A lysine on an exposed strand sat at the center of this site, offering a binder both a backbone to pair with and a long side chain to lean against. The target was a bacterial UDP-N-acetylglucosamine kinase, and the starting design was an 82-residue minibinder. All structures and binding effects here came from computation rather than experiment.

Target sequence: MNFVLALTGPAGSGKSTIAEKLAKQIDRCVNIDADHIKHMIVSGFFKDDKKAGGWSFSEWGLVGDSIGILVANFHKEGYSIVINGYIDEPAWTNIEKHLNITHKILLLPKLDTVTKRDAGRSEDVRMGEKAVVQHHEYFSMDSFFDDFIKIDTSNHSEKDTVNSVLKLVEGAK

Starting binder: MSKKEEAIERLKELAKQLSGFIALKLVKKGNIEEVIVEEDKENNILFIKFKRKNGKTITLVYLATEEVKEIAKEIVEAAKEL

This is the structural model for those sequences.
């Protein structure tokens, strides 16, 4: 199978870990972490643009084009693709200019689950309760995610989550 | 209170138990036509699908625990009154 999976979710959803474990089980699979591309920008940030998650929409668009070009190159060679990360709608939109995303999955544990997970992180990576709540509301409420299949992972082990995602990308859409 | 209004209030209560904001958002907008529950017993997966009046479906996925299955049954029954 030659799928292109968009795997996203709020901070504390476990998306990066799940993406890595999933991709390792799939023959000829590329896992790309959107944060790795996003953090290549170290200066020259856009000003006076609309912002989300501390990044301008122009920066999100540029990140999306960059990811799209990179993953399309692997996909044309027969690799399945996992694109994991917290990225804004302009980035997802620009990725789709380069290839068709075949599966859209949102890992969406209950709010109190992600809040507790964030509170247990070290101070240097913790988002903080207010930001976690706002982040979770965005993924829960924004209509952009209406066509994402939403997995409530609150009671899943990592293995349960990987199996659920695997069945979704192997089976019917 | 009409039967339809009672069903909406029941669905709001059940939606709070399942998935926080997303299920409650769907119920509050009042654009749900049908709720479908499907189980993949082999893989312990429960699907709760909210078919909207615009023809699109929003799909929620859960681990198929007895608690979630019972709530899902109640959601389907309450949705019949819509």
């Amino acid at each position: 199978m030659n799928f292109v999976l968009a795997l996203t979710g709020p901070a504390g959803s476990g998306k990066s870990t799940i993406a890595e474990k999933l991709a390792k089980q799939i023959d000829r699979c590329v896992n790309i972490d959107a944060d790795h591309i996003k953090h290549m920008i170290v200066s020259g940030f856009f000003k006076d643009d609309k912002k989300a998650g501390g990044w301008s929409f122009s920066e999100w668009g540029l990140v999306g084009d960059s990811i799209g070009i990179l993953v399309a190159n692997f996909h044309k060679e027969g690799y399945s693709i996992v694109i994991n990360g917290y990225i804004d709608e302009p980035a997802w939109t620009n990725i789709e200019k380069h290839l068709n995303i075949t599966h859209k999955i949102l890992l969406l544990p209950k709010l109190d689950t992600v809040t507790k997970r964030d509170a247990g992180r070290s101070e240097d990576v913790r988002m903080g309760e207010k930001a976690v709540v706002q982040h979770h509301e965005y993924f829960s409420m924004d209509s952009f995610f209406d066509d994402f299949i939403k997995i409530d992972t609150s009671n899943h082990s990592e293995k349960d989550t990987v199996n659920s995602v695997l069945k979704l990308v192997e089976g019917a859409k | 209170m009409s039967k339809k209004e009672e069903a909406i209030e029941r669905l709001k209560e059940l939606a709070k138990q399942l998935s926080g904001f997303i299920a409650l958002k769907l119920v509050k907008k009042g654009n749900i036509e049908e709720v479908i529950v499907e189980e993949d017993k082999e893989n312990n997966i429960l699907f709760i699908k909210f078919k909207r009046k615009n023809g699109k479906t929003i799909t929620l996925v859960y681990l198929a625990t007895e608690e979630v299955k019972e709530i899902a049954k109640e959601i389907v029954e309450a949705a019949k009154e819509l």

That lysine was the target's Lys150. The binder's third strand ran alongside it, with Thr59 and Val61 hydrogen bonding to its backbone. On one flank, the binder's second helix met target Ser140, Met141 and Asp146. On the other, its second strand faced the target helix carrying Ser164, Lys167 and Leu168. Each variant was built on and compared with the incumbent, the best design so far.

## Variant 1

I58M/V61K/L63F was predicted to be deleterious. All three edits lay in the binder's third strand, and the pose shifted. Met58 gave up the isoleucine's contact with target Lys150 and only grazed Asp146. Lys61 formed a salt bridge with target Asp147 but lost the valine's backbone bond to Asp152. Phe63 left the leucine's place by target Asn155, His156 and Asp160 for Ser164, Lys167 and Leu168. The altered strand pairing probably cost more than the new contacts returned.

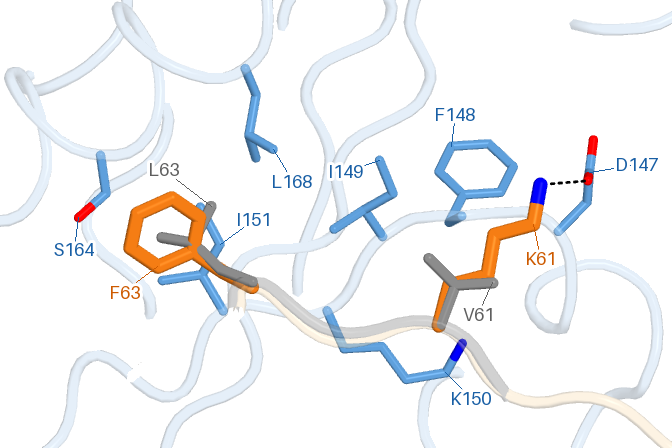
V61K and L63F near target Asp147, Lys150 and Leu168, with the old binder laid onto the new pose, old side chains gray, new ones orange and target residues blue. The close-ups each come from a single predicted structure, whose polar contacts are dashed; a bond that most other predictions lack is treated as absent in the text.

## Variant 2

N43T/I45L/F47E was predicted to be strongly deleterious. Thr43, in a binder loop, settled against target Lys167, which the asparagine had only brushed. In the second strand, Leu45 kept the isoleucine's contact with target Ser164 but not Lys167, and Glu47 hardly reached Leu168. Replacing a phenylalanine with a carboxylate beside that leucine was a plausible cause, though it was not tested alone.

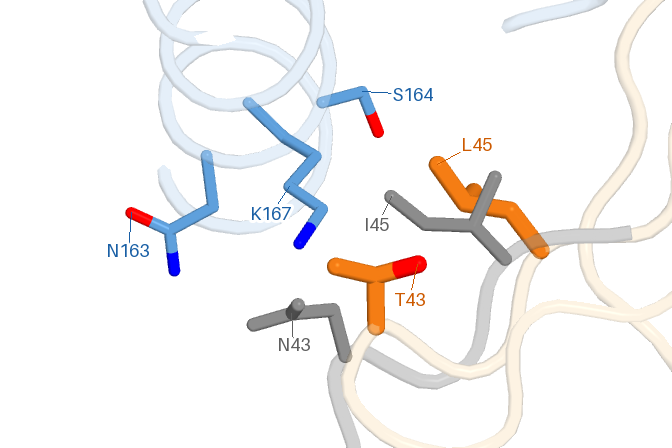
I45L and N43T beside target Asn163, Ser164 and Lys167.

## Variant 3

K25R/I45E/L60Y was predicted to be beneficial. Glu45 hydrogen bonded to target His156 and Ser164, which the isoleucine's side chain could not do. In the second helix, Arg25 preserved the lysine's salt bridge with target Asp146 while trading Met141 for Ser143. Tyr60 lay against target Lys150, as the leucine had. Binder Asp40 and Glu42 also engaged target Lys167. The added polar contacts may have driven the gain, and all three edits entered the incumbent.

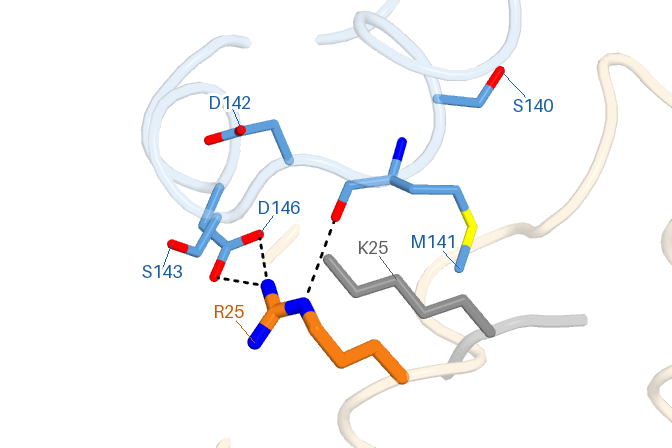
K25R beside target Met141, Ser143 and Asp146.

## Variant 4

The prediction for E45S was deleterious. Serine made no lasting contact where the binder's glutamate had bonded to target His156 and Ser164. Polarity alone apparently did not suffice, since the side chain also had to span the gap.

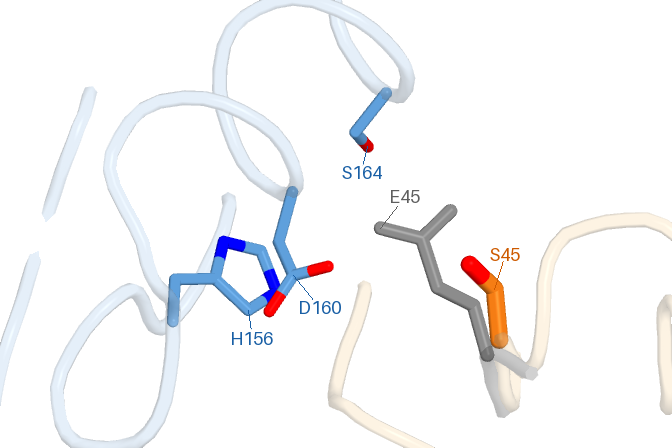
E45S with target His156, Asp160 and Ser164.

## Variant 5

V61I was predicted to be neutral. The binder's isoleucine kept the valine's backbone bonds to target Lys150 and Asp152 and its contact with Ile151, and also reached Ile149 and Leu168. Both β-branched residues suit a strand, but the extra hydrophobic contact brought no evident gain, and Val61 stayed.

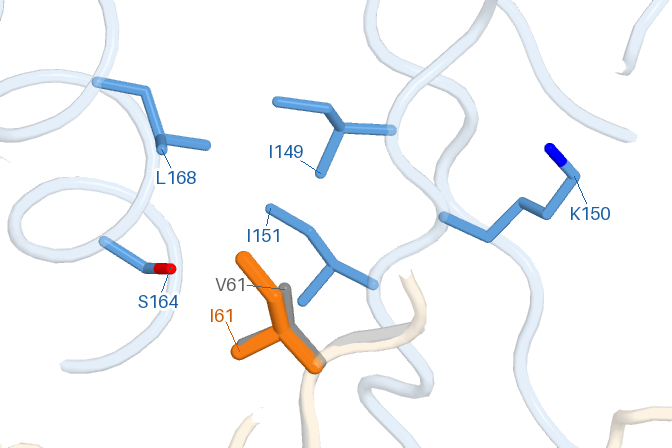
V61I among target Ile149, Ile151 and Leu168.

## Variant 6

Combined as V61I/E81N, the next edits were also predicted to be neutral. Ile61 repeated its wider contacts, while position 81, in the binder's last helix, had no stable contact as either glutamate or asparagine. Binder Ser19 gained a bond to the backbone of target Leu108, and Phe47 lost touch with Leu168. Neither edit was kept.

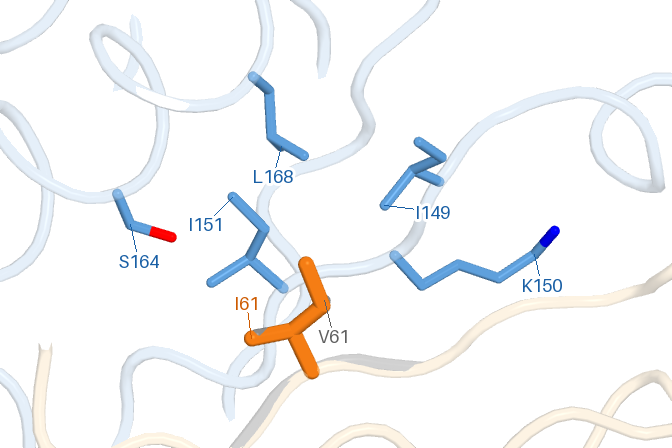
V61I with target Ile149, Lys150, Ile151 and Leu168.

## Variant 7

A strongly deleterious effect was predicted for E45V. Valine merely skimmed target His156 and Ser164 and could not replace the glutamate's hydrogen bonds. Binder Glu42 also lost its salt bridge with target Lys167, suggesting that position 45 helped hold the neighboring loop in place.

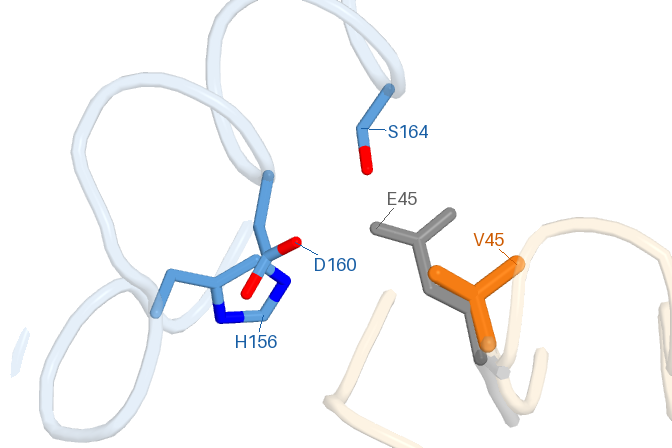
E45V facing target His156, Asp160 and Ser164.

## Variant 8

D40G/L63E was predicted to be strongly deleterious. Gly40 removed the first strand's salt bridge with target Lys167. Glu63 scarcely met target Asn155, whereas the leucine had rested on both Asn155 and His156, and binder Glu45 lost its bond to His156. Repulsion from nearby target Asp160 may have added to the cost of the missing salt bridge.

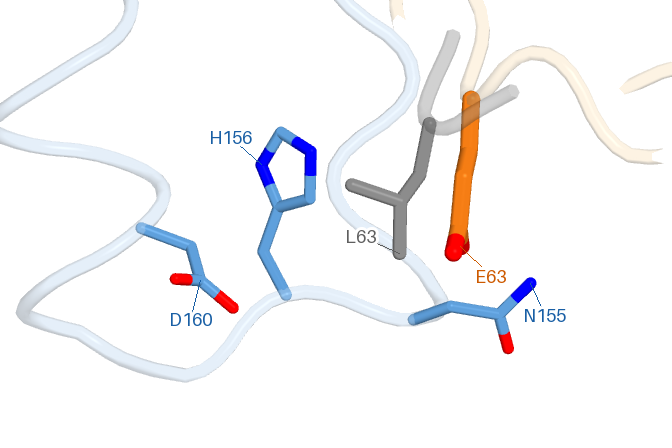
L63E near target Asn155, His156 and Asp160.

## Variant 9

For N43R/R52D, the predicted effect was again strongly deleterious. No reliable pose emerged, so the new contacts could not be read. Binder Asn43 had lain close to target Lys167, and Arg52 had paired with Asp146. Both edits would have put like charges together in the earlier pose, a possible explanation.

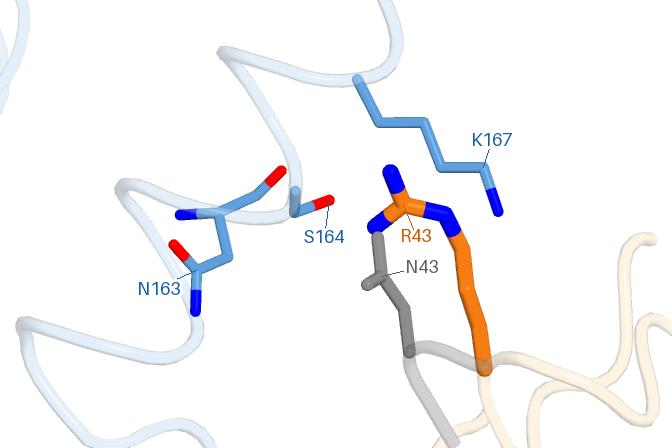
N43R near target Asn163, Ser164 and Lys167, with the variant laid onto the earlier design's pose.

## Variant 10

S19I was predicted to be deleterious. The serine, in a binder loop, had touched target Lys110 and Asp152, but isoleucine found no steady partner. Binder Arg25 also let go of target Ser143 and Asp146. A branched hydrophobic side chain seemed poorly suited to this charged patch.

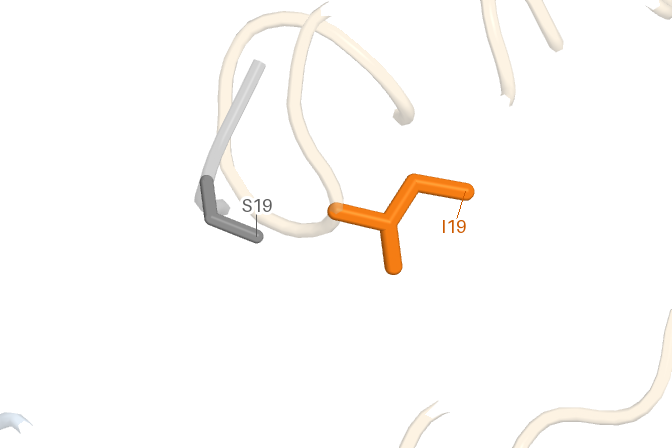
S19I, with the old binder laid onto the new pose and no target residue near enough to draw.

## Variant 11

The pair E45F/R52I was predicted to be deleterious. Phe45 spread across target Ser164, Lys167 and Leu168 but surrendered the glutamate's hydrogen bonds, and Ile52 gave up the arginine's salt bridge with Asp146. Binder Asp40 and Glu42 both released target Lys167. The ring's contacts and a new bridge from binder Lys56 to target Asp147 apparently could not repay these losses.

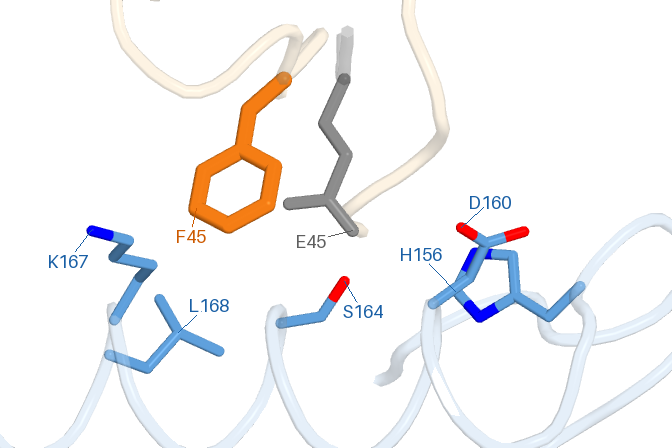
E45F with target His156, Ser164, Lys167 and Leu168.

## Variant 12

I22G/L63K was predicted to be beneficial. Lys63 retained the leucine's contact with target Asn155, hydrogen bonded to its backbone and formed a salt bridge with Asp160. In the second helix, Ile22 had no longer been making steady contact, whereas Gly22 formed a backbone bond with target Ser140. Either edit could have supplied the gain, which came despite the loss of binder Arg52's bridge to target Asp146. Both were carried forward.

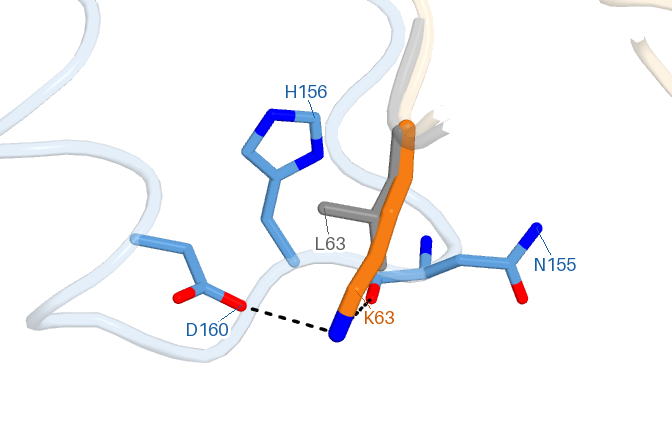
L63K beside target Asn155, His156 and Asp160.

## Variant 13

Y60Q/V61T/K63E was predicted to be strongly deleterious. The complex could not be modelled with confidence. The edits removed the binder's aromatic ring from target Lys150, made the side chain against Ile151 more polar, and reversed the charge facing Asp160. Repulsion by Glu63 would fit variant 8 as well, but neither variant isolated it.

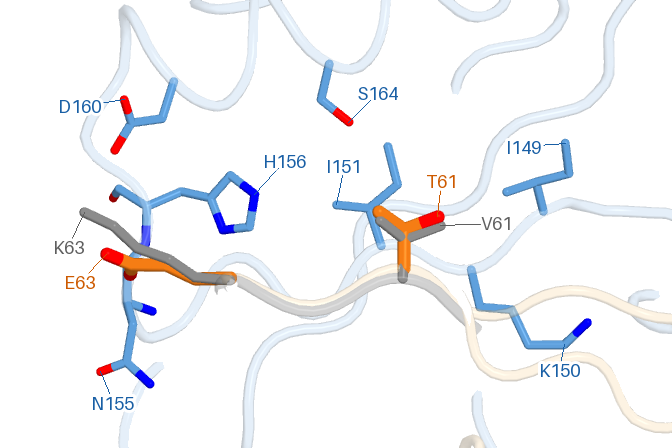
V61T and K63E near target Ile151, Asn155 and Asp160, with the variant laid onto the earlier design's pose.

## Variant 14

On its own, S19R was predicted to be beneficial. The binder's arginine stayed against target Lys110 and turned the serine's simple contact with Asp152 into a salt bridge. Elsewhere, binder Phe21 gained contact with target Met141, Ile58 with Lys150, and Lys56 with Asp147. A long cationic side chain seemed to suit this patch as isoleucine had not, and Arg19 joined the incumbent.

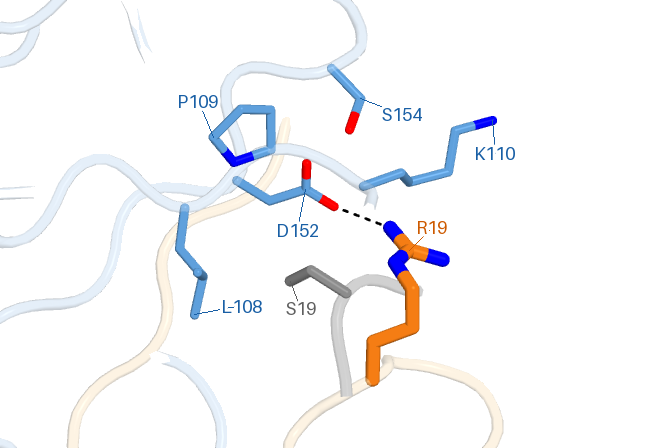
S19R with target Lys110, Asp152 and Ser154.

## Variant 15

F21N/Y62F was predicted to be deleterious. Asn21, in the binder's second helix, lost the phenylalanine's contacts with target Ser140 and Met141, while Phe62 lay against Asp152 as the tyrosine had. Binder Lys56 and Ile58 lost their recently gained contacts. Removing the ring beside the methionine was the likelier cause, though the missing tyrosine hydroxyl could not be excluded.

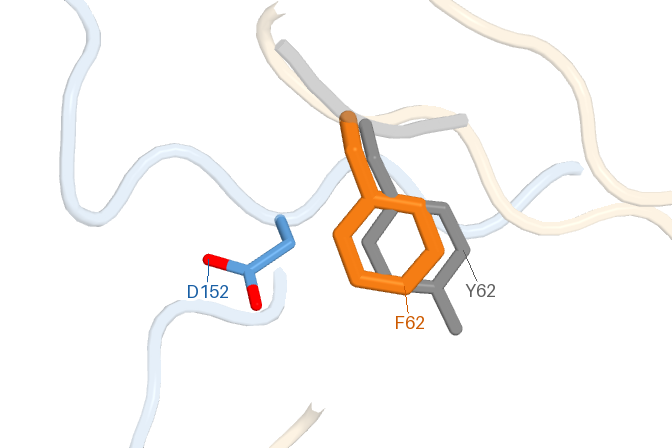
Y62F beside target Asp152.

## What the target wanted

The best design was variant 14, carrying S19R/I22G/K25R/I45E/L60Y/L63K. It had a confidently modelled interface and was predicted to bind far better than the starting design.

Final binder: MSKKEEAIERLKELAKQLRGFGALRLVKKGNIEEVIVEEDKENNELFIKFKRKNGKTITYVYKATEEVKEIAKEIVEAAKEL

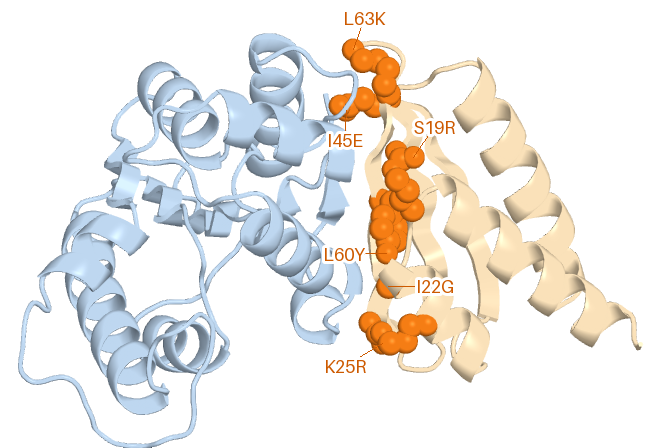
The whole final complex, with the target pale blue, the binder pale orange and side chains that differ from the start as orange spheres.

The predictions favored a paired strand at the center, with binder Thr59 and Val61 bonded to the target backbone at Lys150 and Asp152. Valine or isoleucine served at binder position 61, against target Ile151. Binder Ile58 and Tyr60 flanked target Lys150, while Phe21 and Phe47 covered Met141 and Leu168.

Around that core, they favored long, complementary polar side chains. The clearest cases were binder Glu45, reaching target His156 and Ser164, and Arg19, paired with Asp152. Binder Arg25, Lys56 and Lys63 met target Asp146, Asp147 and Asp160, respectively, and binder Asp40 and Glu42 met Lys167.

They disfavored short or hydrophobic replacements for binder Glu45 and isoleucine at position 19. On the weaker evidence of combined edits, they also argued against glutamate at binder position 63, like charges facing target Asp146 or Lys167, and polar replacements for the binder's Phe21 and Phe47.